# Reshaping a nanobody against 4-carboxymuconolactone decarboxylase

The nanobody covers a mostly helical surface of 4-carboxymuconolactone decarboxylase from Rhodobacterales, where aromatic and aliphatic side chains lie among charged and polar ones. All structures and outcomes here come from computation, so they are plausible predictions that no measurement has verified.

Target: MNSKIKLGMKTRKSVLGKDHLDKVSENITDLDKPFQEFITEYAWGNVWSNPKLSKRERSMLTLVILASQGSYEEFKLHVKACRNTETSPDDMIEAMMHVAIYAGLPKANSAIKLIKEEIKLWN

Starting nanobody: QVQLQESGGGLVQTGGSLRLSCKASGRTFSRLAMAWSRQAPGKQREFVASILWDESRTYYSGSVKGRFTVSRDNAKETVYLQMNDLKPEDSAVYYCAALELSPGSLGGSFKIYWGRGTQVTVSS

Predicted starting complex, target first:
């Protein structure tokens, strides 16, 4: 196992949480294992592990991209991750203002609804 | 939606060679990682080989490594499996699979599309 994959697994766990990583690992088969290693290496080991941007900044960028694409299941996963990346509810809402301007208000409204649903669970 | 059509199966003697093809349609081919699996009668489907979006990144099961080569032609939207030194144990229905790169795959979830399969029979 190369060092980028090991680093990627550590970073992925710190961002998405142990429970999510355990569930993903539980379901890996020989068919998808090379793709899981690719994602772990490049997304997590290379991009997310690069200290040039903080994990907070990377969470905000990720939320903007996912909301703009309408990828709401993955959006919800990354809203949950914000507790681990020190991305506040205020940060999330400010990021959605960019979605409203550049991708459209309906997408921003849908994303804000999902943020509100998740932060109710934070208490 | 991805549609996959395998071809190139048939009957071959032990030690022989076959080349399987799988044509993909319905999605941009560059967004698809491609794989081959096989299923012999009474057995579970097993992984054979895969090739990522980077044409040079390939992976093989231990039982076929050194004998099988996976490749892809992005212009023809086709993945290939070159099978050399075939053995009776290689007899199976061979299935093409496509794994779509999506936001779900970045979180660890992959949507997998399967072809209909093509029969490979290796005689003694």
């Amino acid at each position: 196992m190369n060092s980028k994959i090991k680093l990627g697994m550590k970073t992925r766990k710190s961002v998405l949480g142990k429970d999510h990583l355990d569930k993903v690992s539980e379901n890996i088969t020989d068919l998808d294992k090379p793709f899981q290693e690719f994602i772990t290496e490049y997304a997590w080991g290379n991009v997310w592990s690069n200290p040039k941007l903080s994990k907070r900044e990377r969470s905000m960028l990720t939320l903007v991209i996912l909301a703009s694409q309408g990828s709401y299941e993955e959006f919800k996963l990354h809203v949950k991750a914000c507790r681990n990346t020190e991305t506040s509810p205020d940060d999330m809402i400010e990021a959605m203002m960019h979605v409203a301007i550049y991708a459209g208000l309906p997408k921003a409204n849908s994303a804000i609804k999902l943020i509100k649903e998740e932060i109710k669970l934070w208490n | 939606q991805v549609q996959l059509q395998e071809s190139g199966g048939g009957l071959v003697q032990t030690g022989g060679s076959l080349r399987l093809s799988c044509k993909a349609s319905g999605r941009t081919f560059s967004r698809l990682a491609m794989a081959w699996s096989r299923q012999a009668p009474g057995k579970q489907r097993e992984f054979v080989a895969s090739i990522l979006w980077d044409e040079s990144r390939t992976y093989y099961s231990g039982s076929v490594k050194g004998r099988f080569t996976v490749s892809r032609d992005n212009a023809k939207e086709t993945v290939y499996l070159q099978m050399n030194d075939l053995k009776p144990e290689d007899s199976a229905v061979y299935y093409c699979a496509a794994l779509e790169l999506s936001p779900g795959s970045l979180g660890g979830s992959f949507k997998i599309y399967w072809g209909r399969g093509t029969q490979v029979t290796v005689s003694s």

Numbering runs sequentially along each chain, with no antibody scheme. The nanobody's CDR3 supplies most of the starting interface, helped by CDR2, CDR1 and the framework. Every swap is in the nanobody, and each mutant is made from and compared with the reference, meaning the best design so far.

## G108F and I112A

In CDR3, G108 makes a backbone hydrogen bond to target Q36, and I112 rests on target L31. The predicted effect of swapping both is unfavorable for binding, so neither is kept. F108 only grazes the target's R12, H20 and Q36, A112 has no stable contact, and the nanobody's P103 leaves target L66, S71 and E74. The ring may displace the loop, but the shortened side chain at 112 could also be responsible.

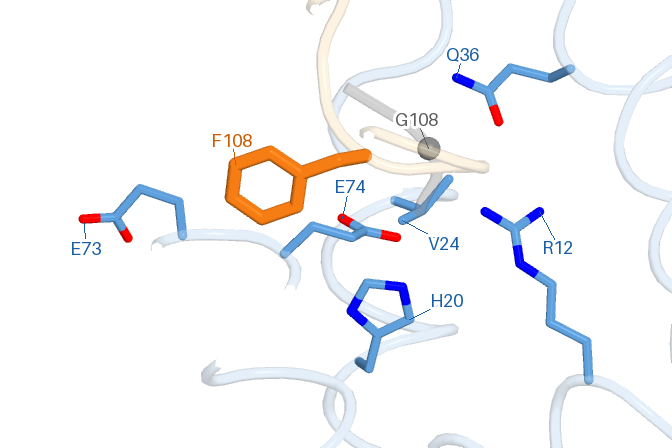
G108F near target R12, H20 and Q36, with the old side chain in gray, the new one in orange and target residues in blue. Throughout, dashed lines are the polar contacts of just the one model drawn; the discussion ignores those that don't recur across predictions.

## G104T and G107S

Both CDR3 glycines hydrogen-bond through their backbones, G104 to target E74 and G107 to target R12 and H20. Honestly, this mutant looks like a wash in the prediction, and the reference stands. T104 scarcely reaches E74, while S107 keeps the backbone bonds and adds its own hydrogen bond to E74. One link to the glutamate may simply replace another.

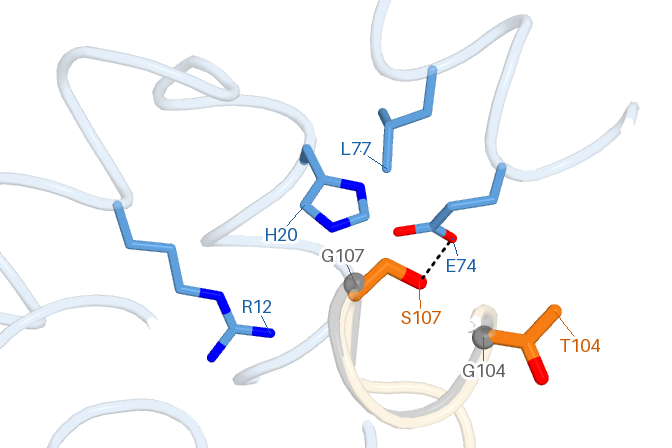
G107S and G104T beside target R12, H20, E74 and L77.

## F110V

F110, in CDR3, lies against target D32 and F35. The valine variant is predicted to bind more strongly and becomes the reference. V110 keeps both partners, and the changes appear earlier in the loop: S105 meets target I39, while L106 meets target A43 and takes over from G107 the backbone bond to target R12. The smaller side chain probably lets CDR3 settle differently.

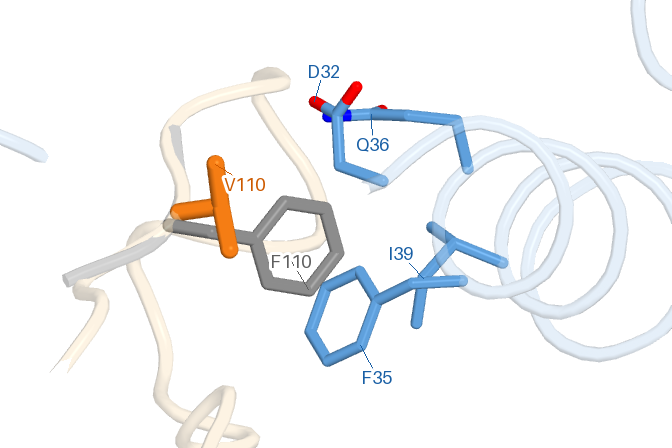
F110V with target D32, F35, Q36 and I39.

## R57I

In CDR2, R57 lies on target F38 and forms a salt bridge with target E41. If it becomes isoleucine, binding is likely to be poorer, so arginine stays. I57 finds no lasting partner, and the nanobody's S105 loses target I39. A short, uncharged side chain presumably supplies neither the reach nor the charge that suits E41.

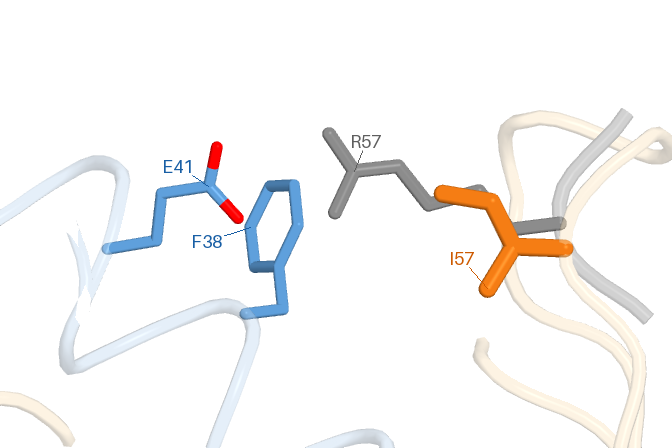
R57I next to target F38 and E41.

## G108L

Here G108, with its backbone bond to target Q36, is swapped alone. The computed effect is strongly unfavorable, and the reference is unchanged. L108 does find target H20 and L77, but the Q36 bond passes to G107, P103 loses target L66 and S71, and S105 loses target F35. The loop seems to rearrange to accommodate leucine, at a cost the new contacts do not repay.

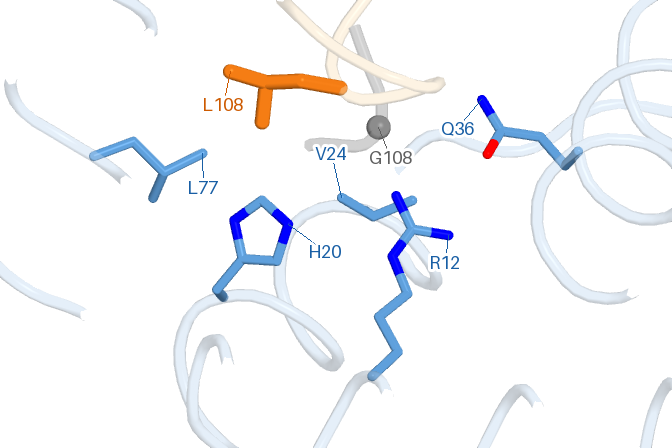
G108L among target R12, H20, V24, Q36 and L77.

## L106A and I112L

L106 bonds through its backbone to target R12 and W44 and touches target A43, while I112 sits on target L31. In the model this mutant looks like a large improvement, and both swaps enter the reference. A106 keeps the backbone bonds and now nestles against W44, and L112 still covers L31. Elsewhere, R57 trades target F38 for a hydrogen bond to target Y42, and a few other packing contacts lapse. Alanine may fit more easily beside the tryptophan, but the two swaps cannot be credited separately.

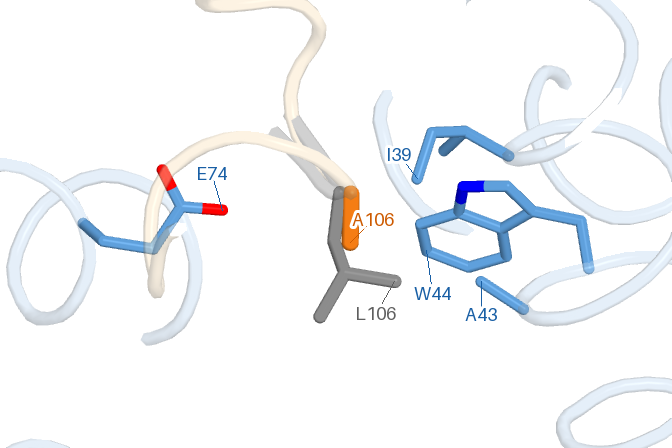
L106A beside target I39, A43, W44 and E74.

## G107R

In the current reference, the backbone of G107 bonds to target H20 and E74. The arginine variant is expected to bind less strongly and is set aside. R107 keeps the H20 bond, lies along target H20, E74 and L77, and forms a salt bridge with E74. These added contacts do not explain the loss. Perhaps partly burying a long, charged side chain costs more than the salt bridge returns.

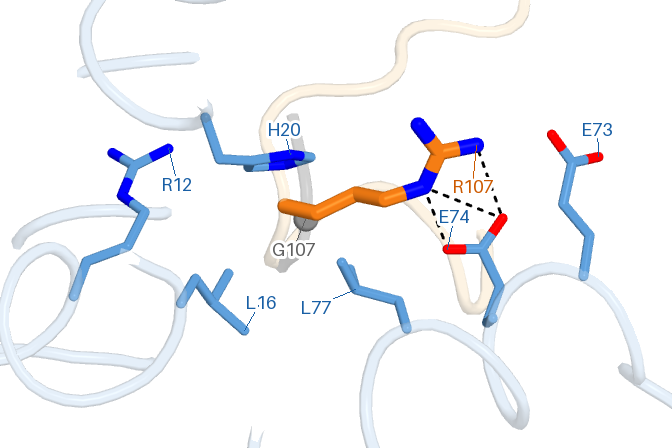
G107R among target R12, L16, H20, E74 and L77.

## L112W

L112, near the end of CDR3, contacts target L31. With tryptophan here, binding is likely to be poorer, so leucine remains. W112 keeps L31 and hydrogen-bonds to target D32, but the nanobody's L99 loses D32 and its L52 loses target P34. The bulky indole may nudge its neighbors out of place.

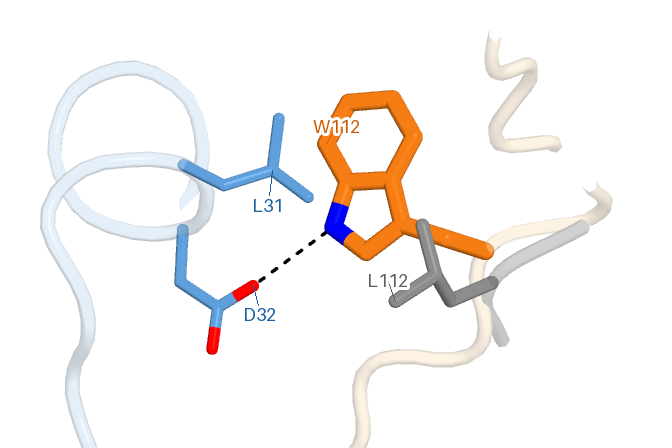
L112W against target L31 and D32.

## A106L and V110F

A106 holds target R12 and W44 through its backbone and leans on W44, while V110 touches target D32 and F35. Restoring both starting residues is predicted to be strongly unfavorable, and the reference stands. All those contacts survive, and L106 adds target A43, so the contacts offer no explanation. The result fits a preference for smaller side chains here, although only position 110 has been tested alone.

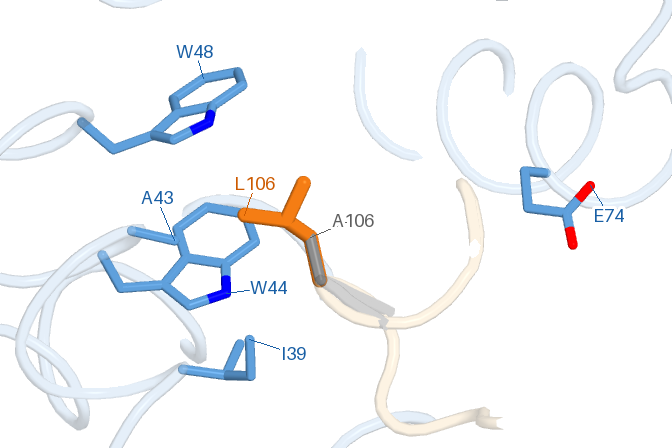
A106L with target I39, A43, W44, W48 and E74.

## G108F

Phenylalanine now replaces G108, the backbone partner of target Q36, with no accompanying swap. Frankly, the modelled mutant looks like a big step backward, and glycine stays. The Q36 bond survives and some contacts appear elsewhere, but L99 and S105 both lose target F35, and P103 loses target S71. As with leucine, the added bulk seems to disturb the rest of CDR3.

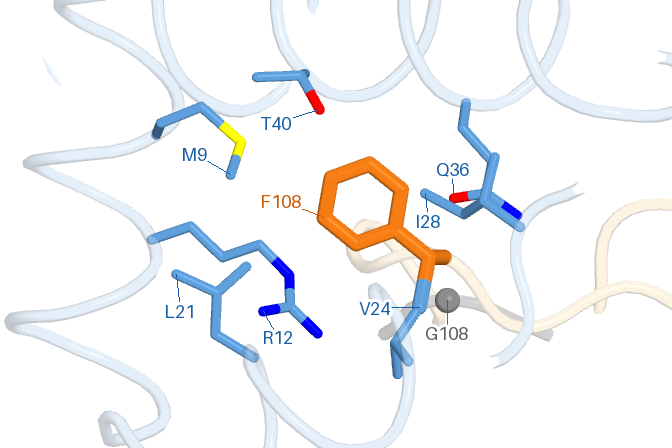
G108F surrounded by target R12, L21, V24, Q36 and T40.

## S105L

S105, in the middle of CDR3, sits against target F35 and I39. The leucine variant is predicted to bind much less strongly and is dropped. L105 merely brushes target R12 and I39, while P103 loses target S71 and V110 loses target D32. Hydrophobic neighbors might seem to invite leucine, but the space is probably too tight for it.

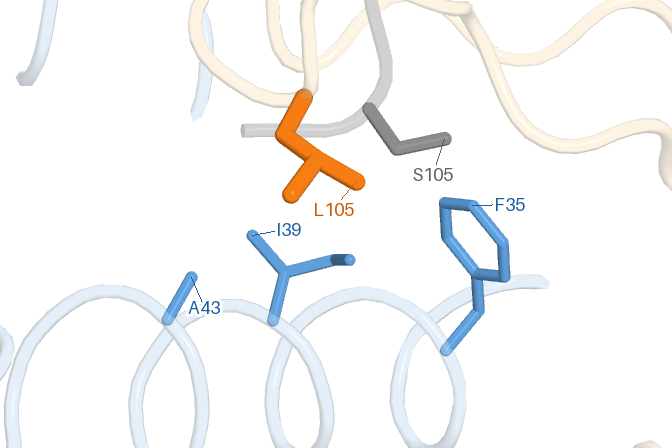
S105L near target F35, I39 and A43.

## W53V and G108L

W53, in CDR2, lies across target F35 and F38, and G108 bonds to target Q36. If both are swapped, binding is likely to be far poorer, and neither is carried forward. The complex cannot be placed with confidence, so there are no new contacts to interpret. Valine gives up a broad aromatic face, but G108L has already fared badly alone, leaving the cost of W53V unknown.

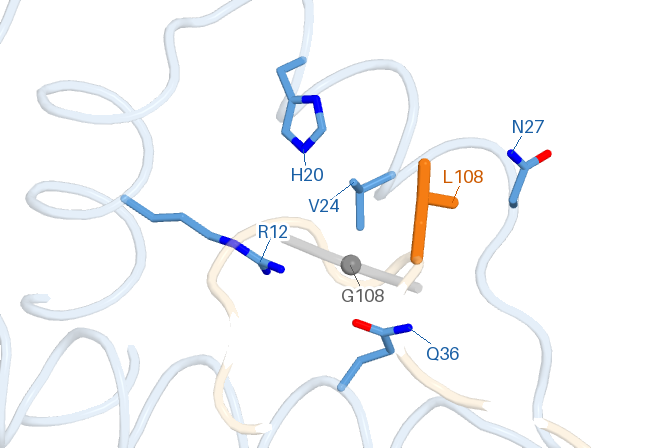
G108L near target R12, H20, V24 and Q36, with the variant laid onto the earlier design's pose.

## G107Y

G107 reaches target H20 and E74 through its backbone alone. The predicted effect of tyrosine is favorable, and this mutant becomes the reference. Y107 keeps the H20 bond, fits against target L16, E74, L77 and H78, and hydrogen-bonds to H78, while P103 gains contact with E74. The ring appears to fill a partly hydrophobic pocket that also offers a partner for its hydroxyl. Serine and arginine reached neither L16 nor H78.

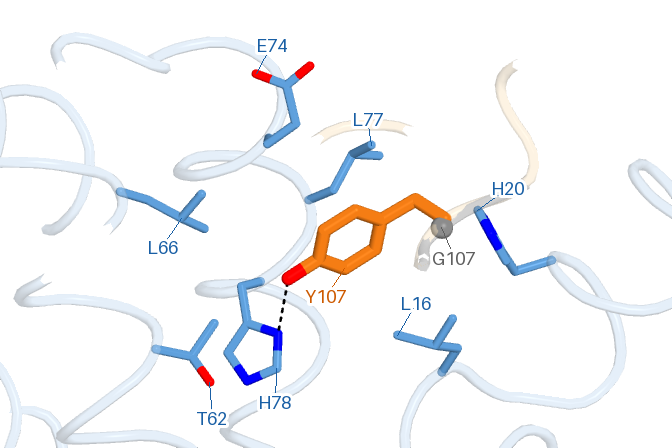
G107Y among target L16, H20, E74, L77 and H78.

## V110L

V110 rests on target D32 and F35. The leucine mutant looks like a wash in the model, so valine is retained. L110 keeps the same partners, and the nanobody's A33 gains target F35 while G108 loses its bond to target Q36. The site seems to accept either aliphatic residue more readily than phenylalanine.

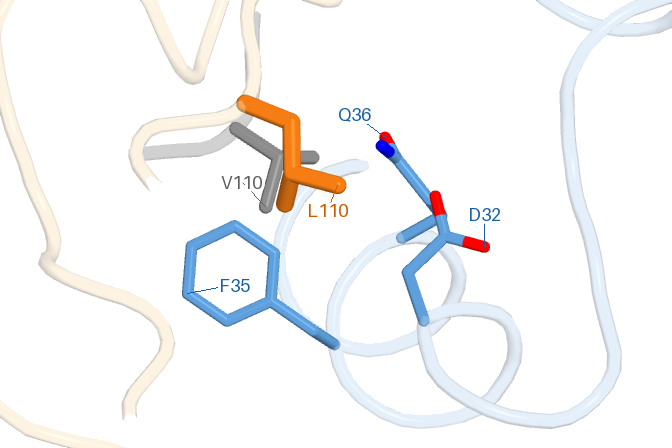
V110L beside target D32, F35 and Q36.

## G108L

G108 still bonds to target Q36, now with Y107 as its neighbor. The leucine variant is expected to bind far less strongly, and the reference is kept. The model finds no reliable placement for the complex. Together with the earlier swaps here, this suggests that the loop needs glycine's small size or its backbone freedom.

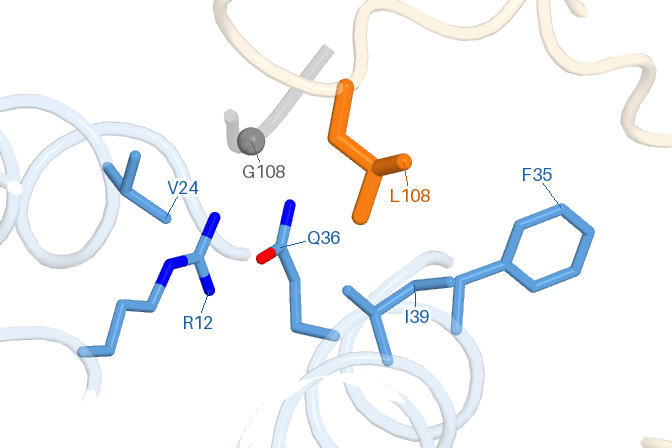
G108L with target R12, V24, F35, Q36 and I39.

## A106S and Y107G

A106 engages target R12 and W44, while Y107 bonds to target H20 and occupies the pocket of L16, E74, L77 and H78. With both swapped, binding is likely to be poorer, so the reference stands. S106 reproduces alanine's contacts, whereas G107 retains only the backbone bond to H20. Emptying the pocket is the probable cause, given what tyrosine did alone, though serine may contribute.

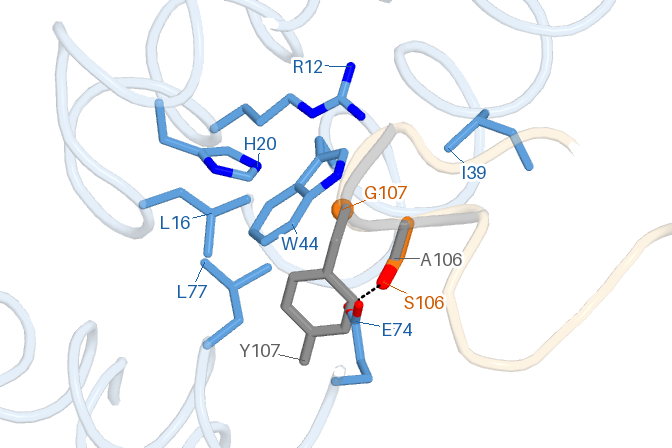
Y107G and A106S among target R12, L16, H20, W44, E74 and L77.

## L99G

L99, near the start of CDR3, covers target D32 and F35. The computed effect of glycine is strongly unfavorable, and leucine stays. G99 hardly reaches F35, and the nanobody's L52 loses target P34. Removing the side chain probably leaves a gap beside F35 and may loosen the base of the loop.

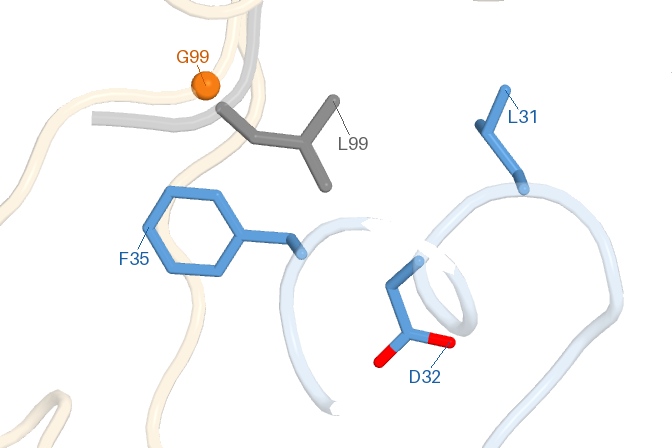
L99G next to target L31, D32 and F35.

## What this target wants from a binder

The best design carries L106A, G107Y, F110V and I112L. It is predicted to bind far better than the starting nanobody, with a confidently modelled interface.

Final nanobody: QVQLQESGGGLVQTGGSLRLSCKASGRTFSRLAMAWSRQAPGKQREFVASILWDESRTYYSGSVKGRFTVSRDNAKETVYLQMNDLKPEDSAVYYCAALELSPGSAYGSVKLYWGRGTQVTVSS

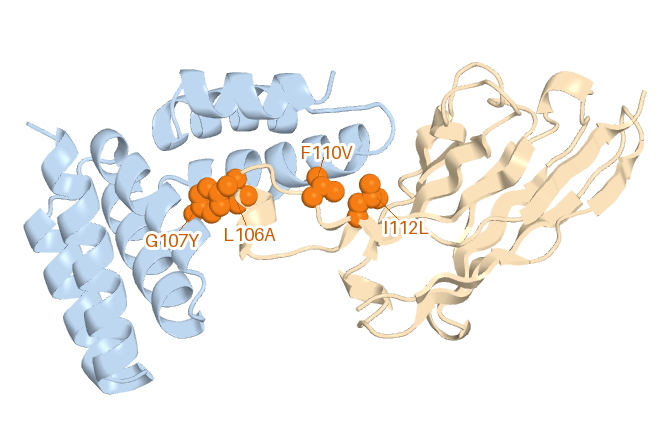
The final complex, with the target in pale blue, the nanobody in pale orange and side chains that differ from the start as orange spheres.

The predictions favor close packing around target F35, supplied by the nanobody's W53, L99, L101, S105 and V110. Position 99 needs its hydrophobic side chain, 105 does better with serine than leucine, and 110 prefers valine or leucine to phenylalanine. Target L31 is covered by F47, W114 and L112, where leucine outperforms tryptophan. In CDR2, R57 supplies the positive charge for target E41 and a hydrogen bond to target Y42.

The middle of CDR3 grips target R12, W44, H20 and Q36 through its backbone. Here the models favor a small residue at 106, though that evidence comes from paired swaps, and glycine at 108. Between them, tyrosine at 107 reaches the pocket lined by target L16, L77 and H78.

The predictions argue against bulk at 105 or 108, arginine at 107, and stripping away L99 or R57. An extra contact, even a salt bridge, is no guarantee of better predicted binding, so each side chain is best judged by how the whole loop sits around it.